# Substitutions in a minibinder against an HsdR N-terminal domain protein

The target is a type I restriction enzyme HsdR N-terminal domain-containing protein from Bacteroidota.

Target sequence: MTQPLSIDFLKYKNELVFIKQNGEVKLFDPVRKKYLVKGPEEVVRQLVLLFLIKEKKYSKNRMAVEKMLKVNGRPKRFDILVYDTDTMPLMLVECKAPNVPVTEDVFRQIATYNLPLRVKYLLVTNGLHSYCCKMDYLRQSFEFLDEVPSFASLK

Starting binder sequence: VKFKKKKRLNKKEREDLRKRIEFFKAIDDIIKEQIEEPSEEVLREKYSDLADFFEQYNGEDVVEVLREYYDEETVRAVEREYERRQ

In silico complex, binder last:
Amino acid sequence: MTQPLSIDFLKYKNELVFIKQNGEVKLFDPVRKKYLVKGPEEVVRQLVLLFLIKEKKYSKNRMAVEKMLKVNGRPKRFDILVYDTDTMPLMLVECKAPNVPVTEDVFRQIATYNLPLRVKYLLVTNGLHSYCCKMDYLRQSFEFLDEVPSFASLK
Amino acid sequence: VKFKKKKRLNKKEREDLRKRIEFFKAIDDIIKEQIEEPSEEVLREKYSDLADFFEQYNGEDVVEVLREYYDEETVRAVEREYERRQ
């Protein structure tokens, strides 16, 4: 069993921006520049975005959140996509709420489900337990990483 | 409250539960700092999210960890939400 990464996403908690609107709590998304209905998964997603931007130096301009793409002719929605310089999907990030377990088995199911997207990297996290891998389509396998790579090191 | 029979958590499992609950508490605190009064809707959502832990862990362990972060009124509200689901 591969041990999950322990990334301290709460390091960025004070940068989250909440507002109250018509009795609802909303959370700012800096990539889409709008407020979203707050939920625990959305909180994780926003912390992950802050981590990628501020710690790993990913550009907001190379990321899309809840993007619809056609994969094998069918529309599919993706949590966070990171694009390479040729505007191709390079990394997929799947976020879960902290009360949802993220295990190696969960990770493998997500990796298998998203094989048709052909991203080079996959990150799955619930804000506490994370798995990050580099995909190897030639060997039909993937390599667990010991950290989320900086943007400069993505190949 | 009558919990489903589950094995008590070892030290590592209990620490993992603690970190997951601490995450919710940390976010609650940030929201309270930025928003004057949380609505009943926000409170009900919190209770529902926290009650999911009773499905995953020994209920005695969940209650003990919840008490580390929340007052008794909140712990009882979370327990009531779990009971409603049964």

All structures and binding outcomes described here come from computational prediction, and none has been measured.

## The surface around target N99

Variant 1 introduces K12R/F24H/D52G into the starting binder, the first parent. In helix 1, K12 has no steady contact and F24 rests on target P40, P98 and N99; in helix 2, D52 hydrogen-bonds to N99. Predicted binding is essentially unchanged, and the parent stays. H24 keeps both proline contacts, G52 bonds to N99 through its backbone, and binder D49 gains a salt bridge to target K38. Histidine's flat ring may stand in for phenylalanine's.

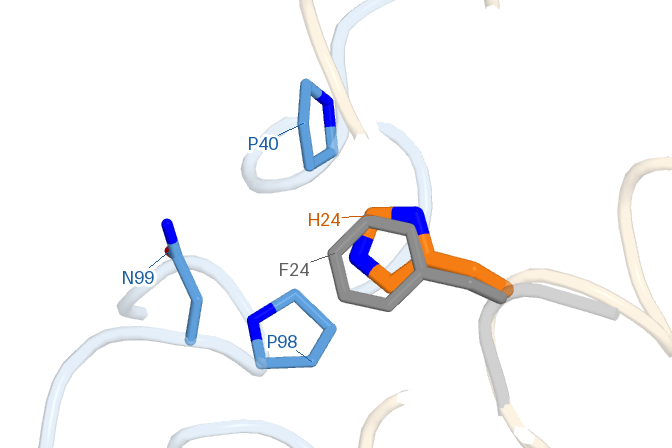
F24H is shown beside target P40, P98 and N99, with the old side chain gray, the new one orange and target residues blue. Here and below, any dashes link polar atoms that lie close in one sampled model; some don't hold up in repeat predictions, and the text doesn't count them.

Variant 2 is D16H/E45A/Q56E. Binder D16 grazes target H129, E45 grazes K38 and G39, and Q56 lies against P101 while hydrogen-bonding to the N99 backbone. Binding is predicted to stay about level, so nothing is adopted. H16 settles against H129, A45 has no steady contact, and both E56 and binder D52 lose their N99 bonds. Those bonds may be dispensable, or offset by gains elsewhere.

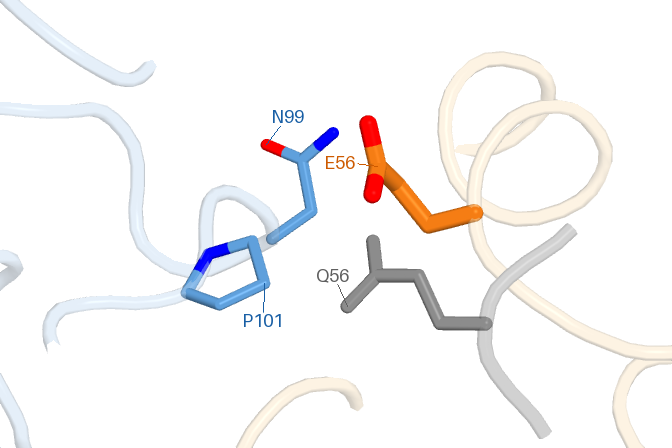
Q56E is shown with target N99 and P101.

## The binder loop and the flanks of helix 1

Variant 3 carries K19S/I35V. Binder K19 only brushes target L128, while I35, in the loop after helix 1, sits against target F18, I19, K20 and V25. The pair is predicted to improve binding and becomes the parent. S19 still brushes L128, and V35 keeps its partners except V25. A shorter branched side chain appears sufficient on this strand, but the contacts do not explain the gain.

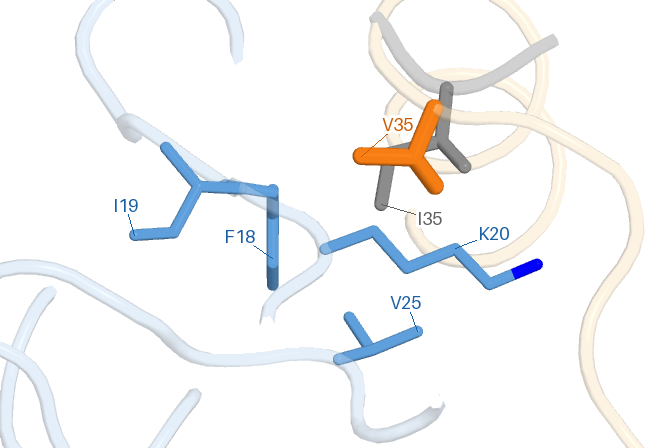
I35V is shown with target F18, I19, K20 and V25.

Variant 4 combines A26N/D49Y/F53M. In helix 1, A26 touches target L10; in helix 2, D49 meets P40 and makes a backbone hydrogen bond to N99, which F53 also touches. These substitutions are predicted to impair binding and are dropped. N26 gains a hydrogen bond to target K13 and M53 still meets N99, but Y49 loses the backbone bond. Binder R20 also loses its bond to P98 and its packing on N99, suggesting a disturbed fit along that target loop.

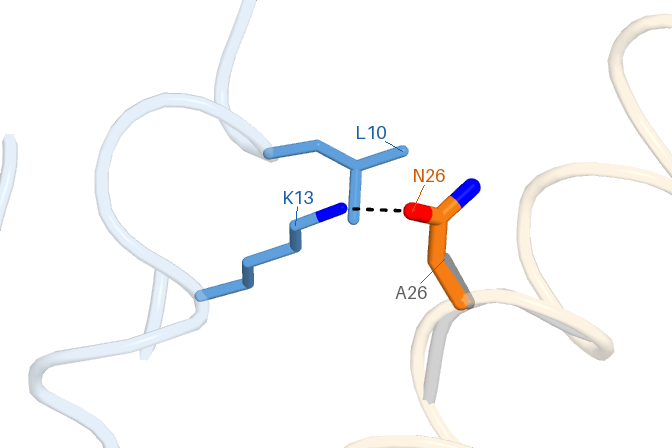
A26N is shown with target L10 and K13.

In variant 5, D16T/I30E/V42D, the replaced residues are D16, grazing target H129; I30, lying against target K13 and F18; and V42, which has no steady contact in this parent. The prediction shows little change, and the parent is retained. E30 trades F18 for N14 while staying on K13, and T16 and D42 make only glancing contacts. Position 30 apparently tolerates a charge beside these polar target residues.

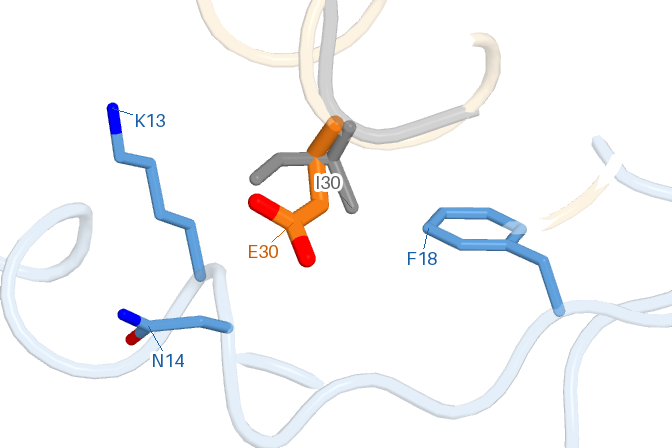
I30E is shown with target K13, N14 and F18.

Variant 6 makes K6H/D16T/L43K. Binder K6, in an early loop, and L43, in helix 2, lack steady contacts, and D16 grazes target H129. This set leaves predicted binding about the same and is not kept. T16 now packs against H129, while H6 and K43 stay clear of the target. Closer packing at this edge seems to add little.

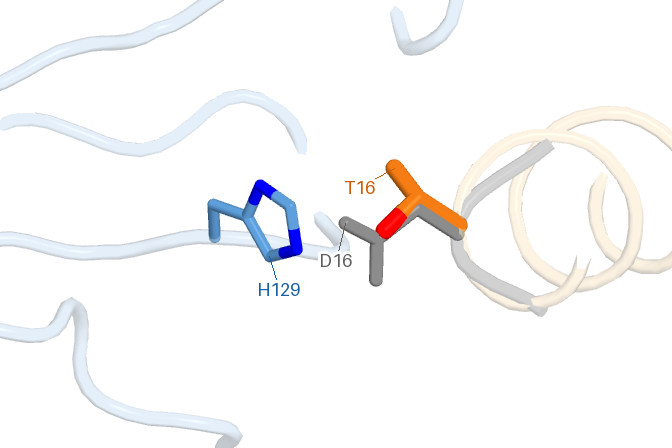
D16T is shown with target H129.

Variant 7 is I30E/E37N/Y69F. Binder I30 contacts target K13 and F18, loop residue E37 hydrogen-bonds through its backbone to target K20, and Y69 in helix 3 has no steady contact. Together they are predicted to improve binding, and this variant becomes the parent. E30 lies against K13 and N14, N37 preserves the backbone bond, F69 stays off the target, and binder I27 gains target L10. Glutamate may suit the nearby lysine, but variant 5 had the same I30E and I27 contacts without benefit. E37N or Y69F may therefore contribute, though neither is isolated.

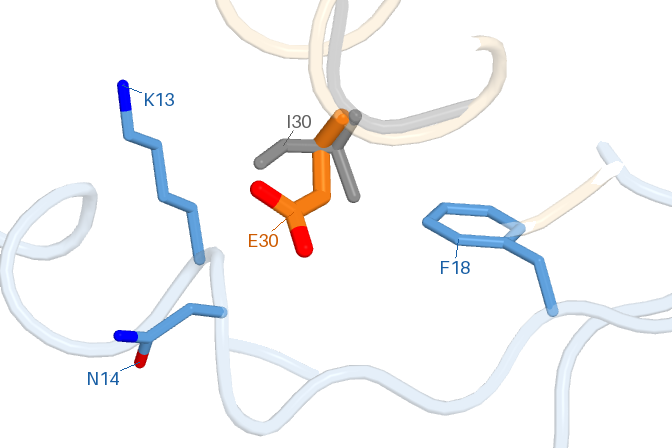
I30E is shown beside target K13, N14 and F18.

## The target-facing side of helix 1

Variant 8 replaces aromatic residues through F23A/F24M/F53L. Binder F23 nestles among target L10, V43, V44, L47, P98 and L128; F24 covers P40, P98 and N99; and F53 touches N99. The variant is predicted to impair binding severely and is discarded. No reliable bound arrangement emerges. Alanine would leave the hydrophobic pocket around F23 largely empty, a plausible cause, although the other lost rings may matter too.

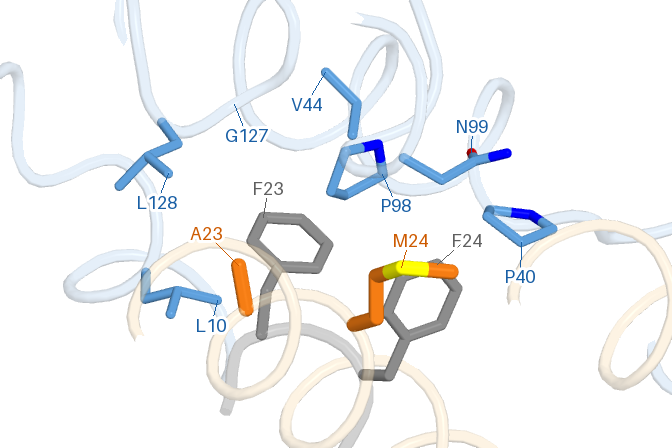
F23A and F24M are shown with target L10, P40, V44, P98, N99, G127 and L128.

Variant 9 carries D16Y/I27A/Q34L. Binder D16 now hydrogen-bonds to target H129, I27 contacts L10 and V43, and Q34 bonds to the backbone of L16 and F18. Predicted binding is greatly impaired, so the parent stands. The binder cannot be placed with confidence. Leucine cannot make glutamine's side-chain hydrogen bonds, and alanine offers less nonpolar surface than isoleucine; either loss, or the bulk of Y16, could be responsible.

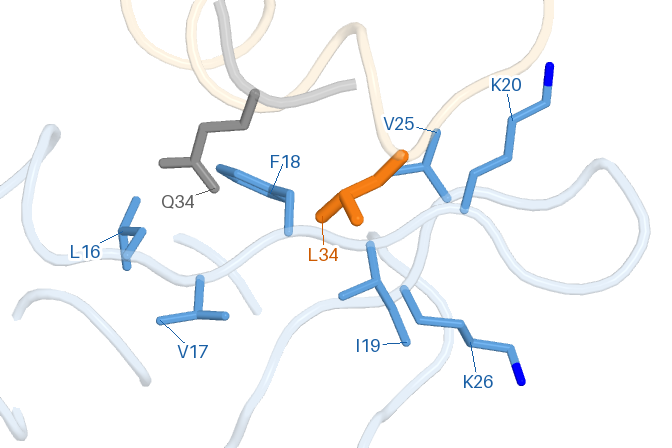
Q34L, overlaid on the parent's pose, is shown with the target stretch from L16 to K20.

Variant 10 pairs A26T/E40K. Binder A26 touches target L10, and E40 in helix 2 has no steady contact. The pair is predicted to impair binding sharply and is not adopted. T26 keeps L10 and reaches K13, while K40 stays off the target, so the contacts offer no clear explanation. As with N26, a larger polar residue may fit poorly here, but the charge reversal could also be the cause.

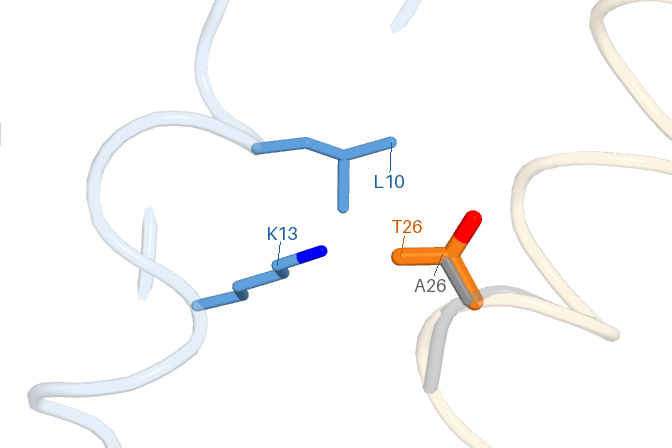
A26T is shown with target L10 and K13.

Variant 11 is F24T/E30Y/E45K. Binder F24 covers target P40, P98 and N99, E30 meets K13 and N14, and E45 brushes K38. A large impairment of binding is predicted, leaving the parent in place. Y30 bonds to the K13 backbone and reaches target L16 and F18, but T24 only skims P98 and K45 has no steady contact. Binder F23 also loses target V43 and V44, so the new edge contacts probably fail to make up for a looser hydrophobic core.

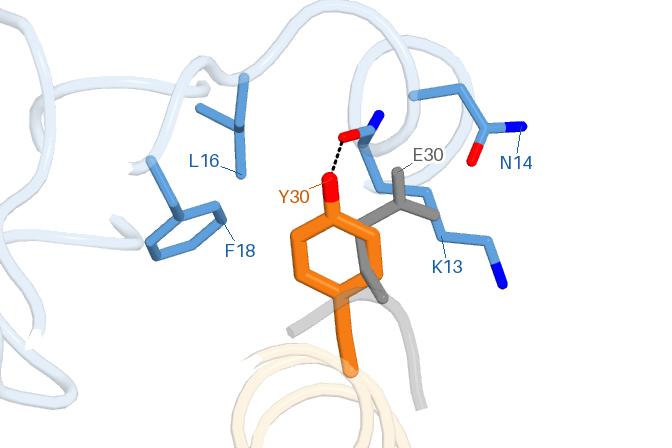
E30Y is shown with target K13, N14, L16 and F18.

## The target strands and proline patch

Variant 12 introduces I31Q/V35T/D49R. Binder I31 rests on target F18, V25 and K38; V35 on F18, I19 and K20; and D49 meets P40 and N99. This combination is predicted to impair binding heavily and is dropped. The model finds no dependable placement. Polar groups may suit the surface around F18 poorly, and R49 could be repelled by target K38.

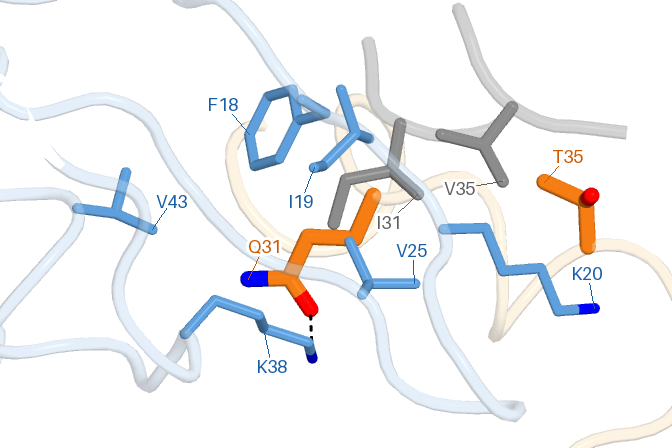
I31Q and V35T are shown with target F18, I19, K20, V25, K38 and V43.

Variant 13 makes F24D/E45L/D49L. Binder F24 and D49 both touch target P40 and N99, F24 also covers P98, and E45 brushes K38. Binding is predicted to be far weaker, and the parent is kept. The bound geometry is too uncertain to assign contacts. Placing a small charged group against the prolines is likely costly, and helix 2 also loses acidic residues near K38.

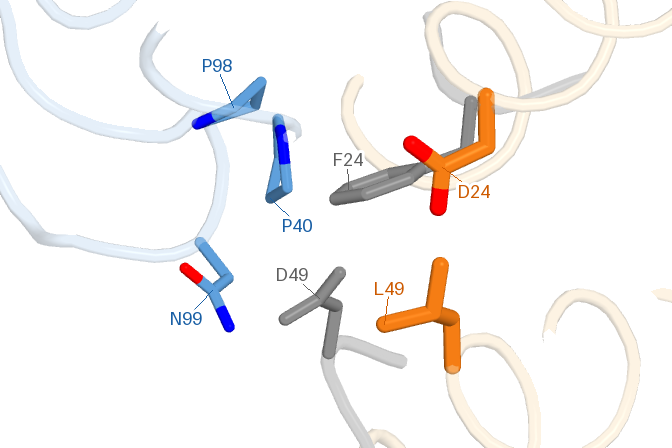
F24D and D49L are shown with target P40, P98 and N99.

Variant 14 is F24R/E30D/Q34M. Binder F24 lies on the target prolines, E30 on K13 and N14, and Q34 bonds to the L16 and F18 backbone. The substitutions are predicted to impair binding markedly and are set aside. No convincing complex results. Flexible, charged arginine probably replaces the ring poorly, methionine lacks glutamine's amide, and aspartate has a shorter reach than glutamate.

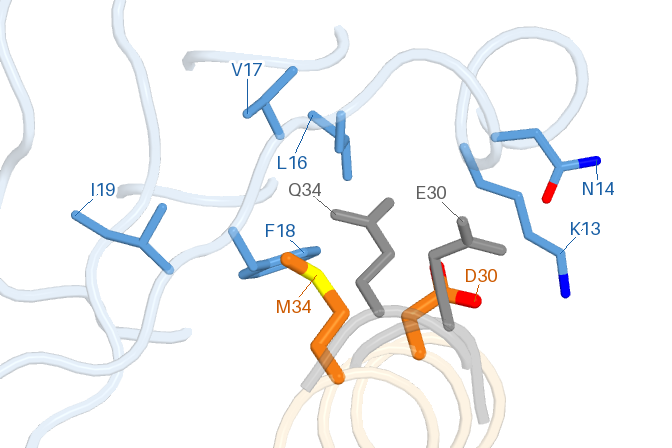
Q34M and E30D are shown with target K13, N14, L16, V17, F18 and I19.

Variant 15 combines F24L/D52Y/F53Y. All of the replaced residues meet target N99, D52 by a hydrogen bond, and F24 also covers P40 and P98. Predicted binding falls steeply, so none is carried forward. L24 has no steady contact, and although both tyrosines touch N99, the hydrogen bonds to it from position 52, R20 and D49 disappear. Hydrophobicity alone may be insufficient at position 24, and the tyrosines may crowd N99.

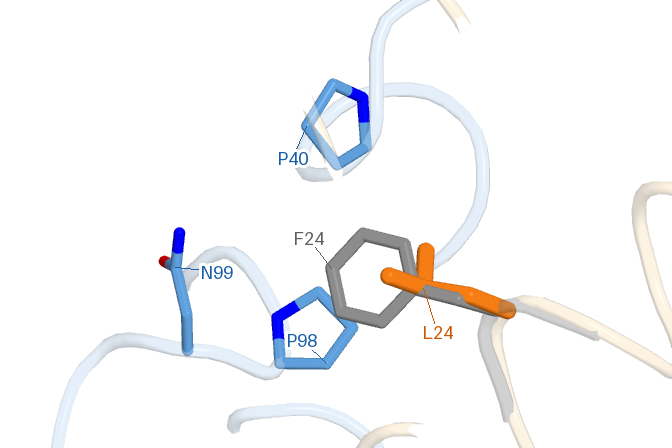
F24L is shown with target P40, P98 and N99.

## The loop beside target K20

Variant 16 carries V35A/E36A/F53Y. Binder V35 contacts target F18, I19 and K20, E36 makes a backbone hydrogen bond to K20, and F53 touches N99. The set is predicted to impair binding strongly and is not kept. Y53 retains N99, but the alanines only graze the target and the bond at position 36 is lost. Binder I27 shifts toward the prolines while F23 loses target V43 and V44, suggesting that a loosened loop lets helix 1 slip.

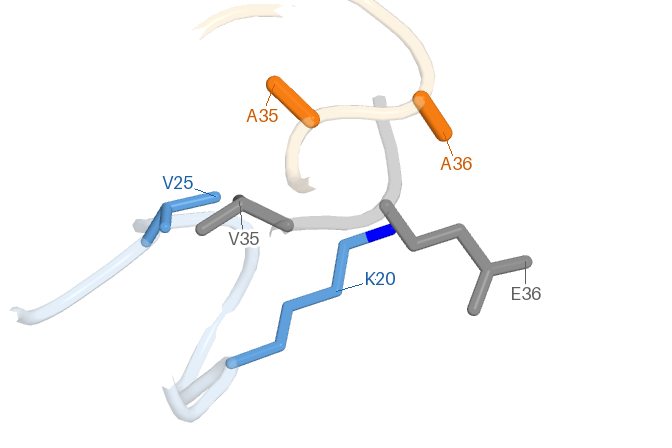
V35A and E36A are shown with target K20 and V25, with the parent overlaid on the variant's pose.

Variant 17 is F24Y/E36I. Binder F24 covers target P40, P98 and N99, and the E36 backbone bonds to target K20. The prediction is for greatly impaired binding, and the parent remains. Y24 keeps the ring contacts and adds hydrogen bonds to N99, but binder R20 loses its bonds to the P98 and N99 backbone, and I36 merely brushes K20. The hydroxyl may displace R20, though the loop change could matter as much.

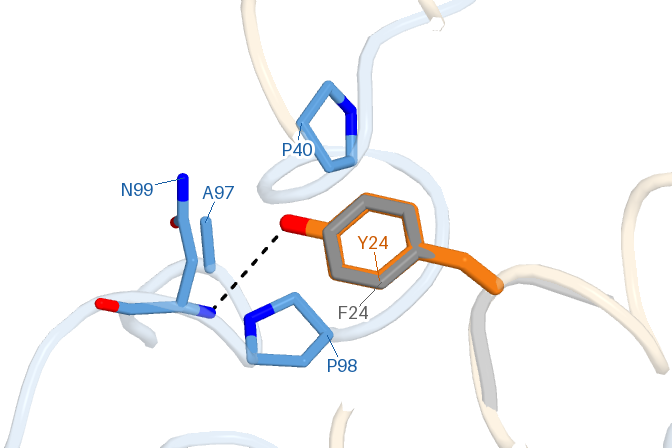
F24Y is shown with target P40, A97, P98 and N99.

## The interface as a whole

The best design is variant 7, which carries K19S/I30E/I35V/E37N/Y69F relative to the start. It is predicted to bind far better than the starting binder, with a confidently modelled interface.

Final sequence: VKFKKKKRLNKKEREDLRSRIEFFKAIDDEIKEQVENPSEEVLREKYSDLADFFEQYNGEDVVEVLREFYDEETVRAVEREYERRQ

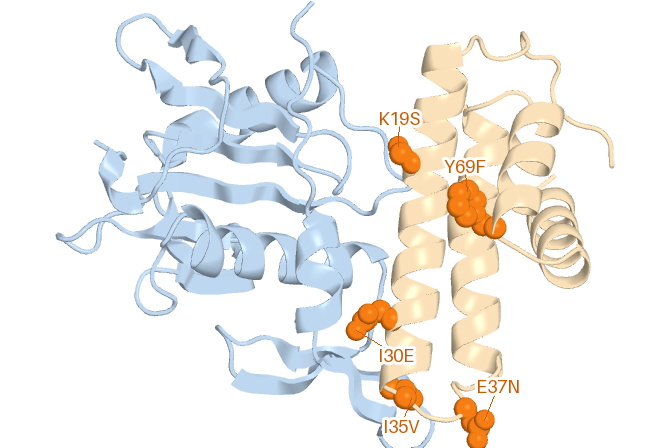
The final complex is shown with the target pale blue, the binder pale orange and the side chains that differ from the start as orange spheres.

The predictions favor a hydrophobic face on helix 1: a large ring at binder position 23 in the pocket around target V43, V44 and L47, and aliphatic residues at 27 and 31 against L10, V43 and F18. At position 24 they favor phenylalanine over the target prolines. Histidine is tolerated there, whereas every variant with a nonaromatic residue or tyrosine fares much worse.

Around this core, the favored designs keep R20 bonded to the target P98 and N99 backbone, Q34 bonded to the L16 and F18 backbone, and D49 and F53 beside N99. In the binder loop, they have valine or isoleucine at 35 and backbone bonds to target K20. Glutamate is acceptable at 30, and positions 16, 52 and 56 allow some variation.

The predictions argue against shrinking or adding polarity to the nonpolar contacts at 23, 27, 31 and 35, enlarging A26, replacing E36, or gaining new contacts at the expense of R20's bonds. Because substitutions always come in groups, each of these preferences is an inference from combined changes.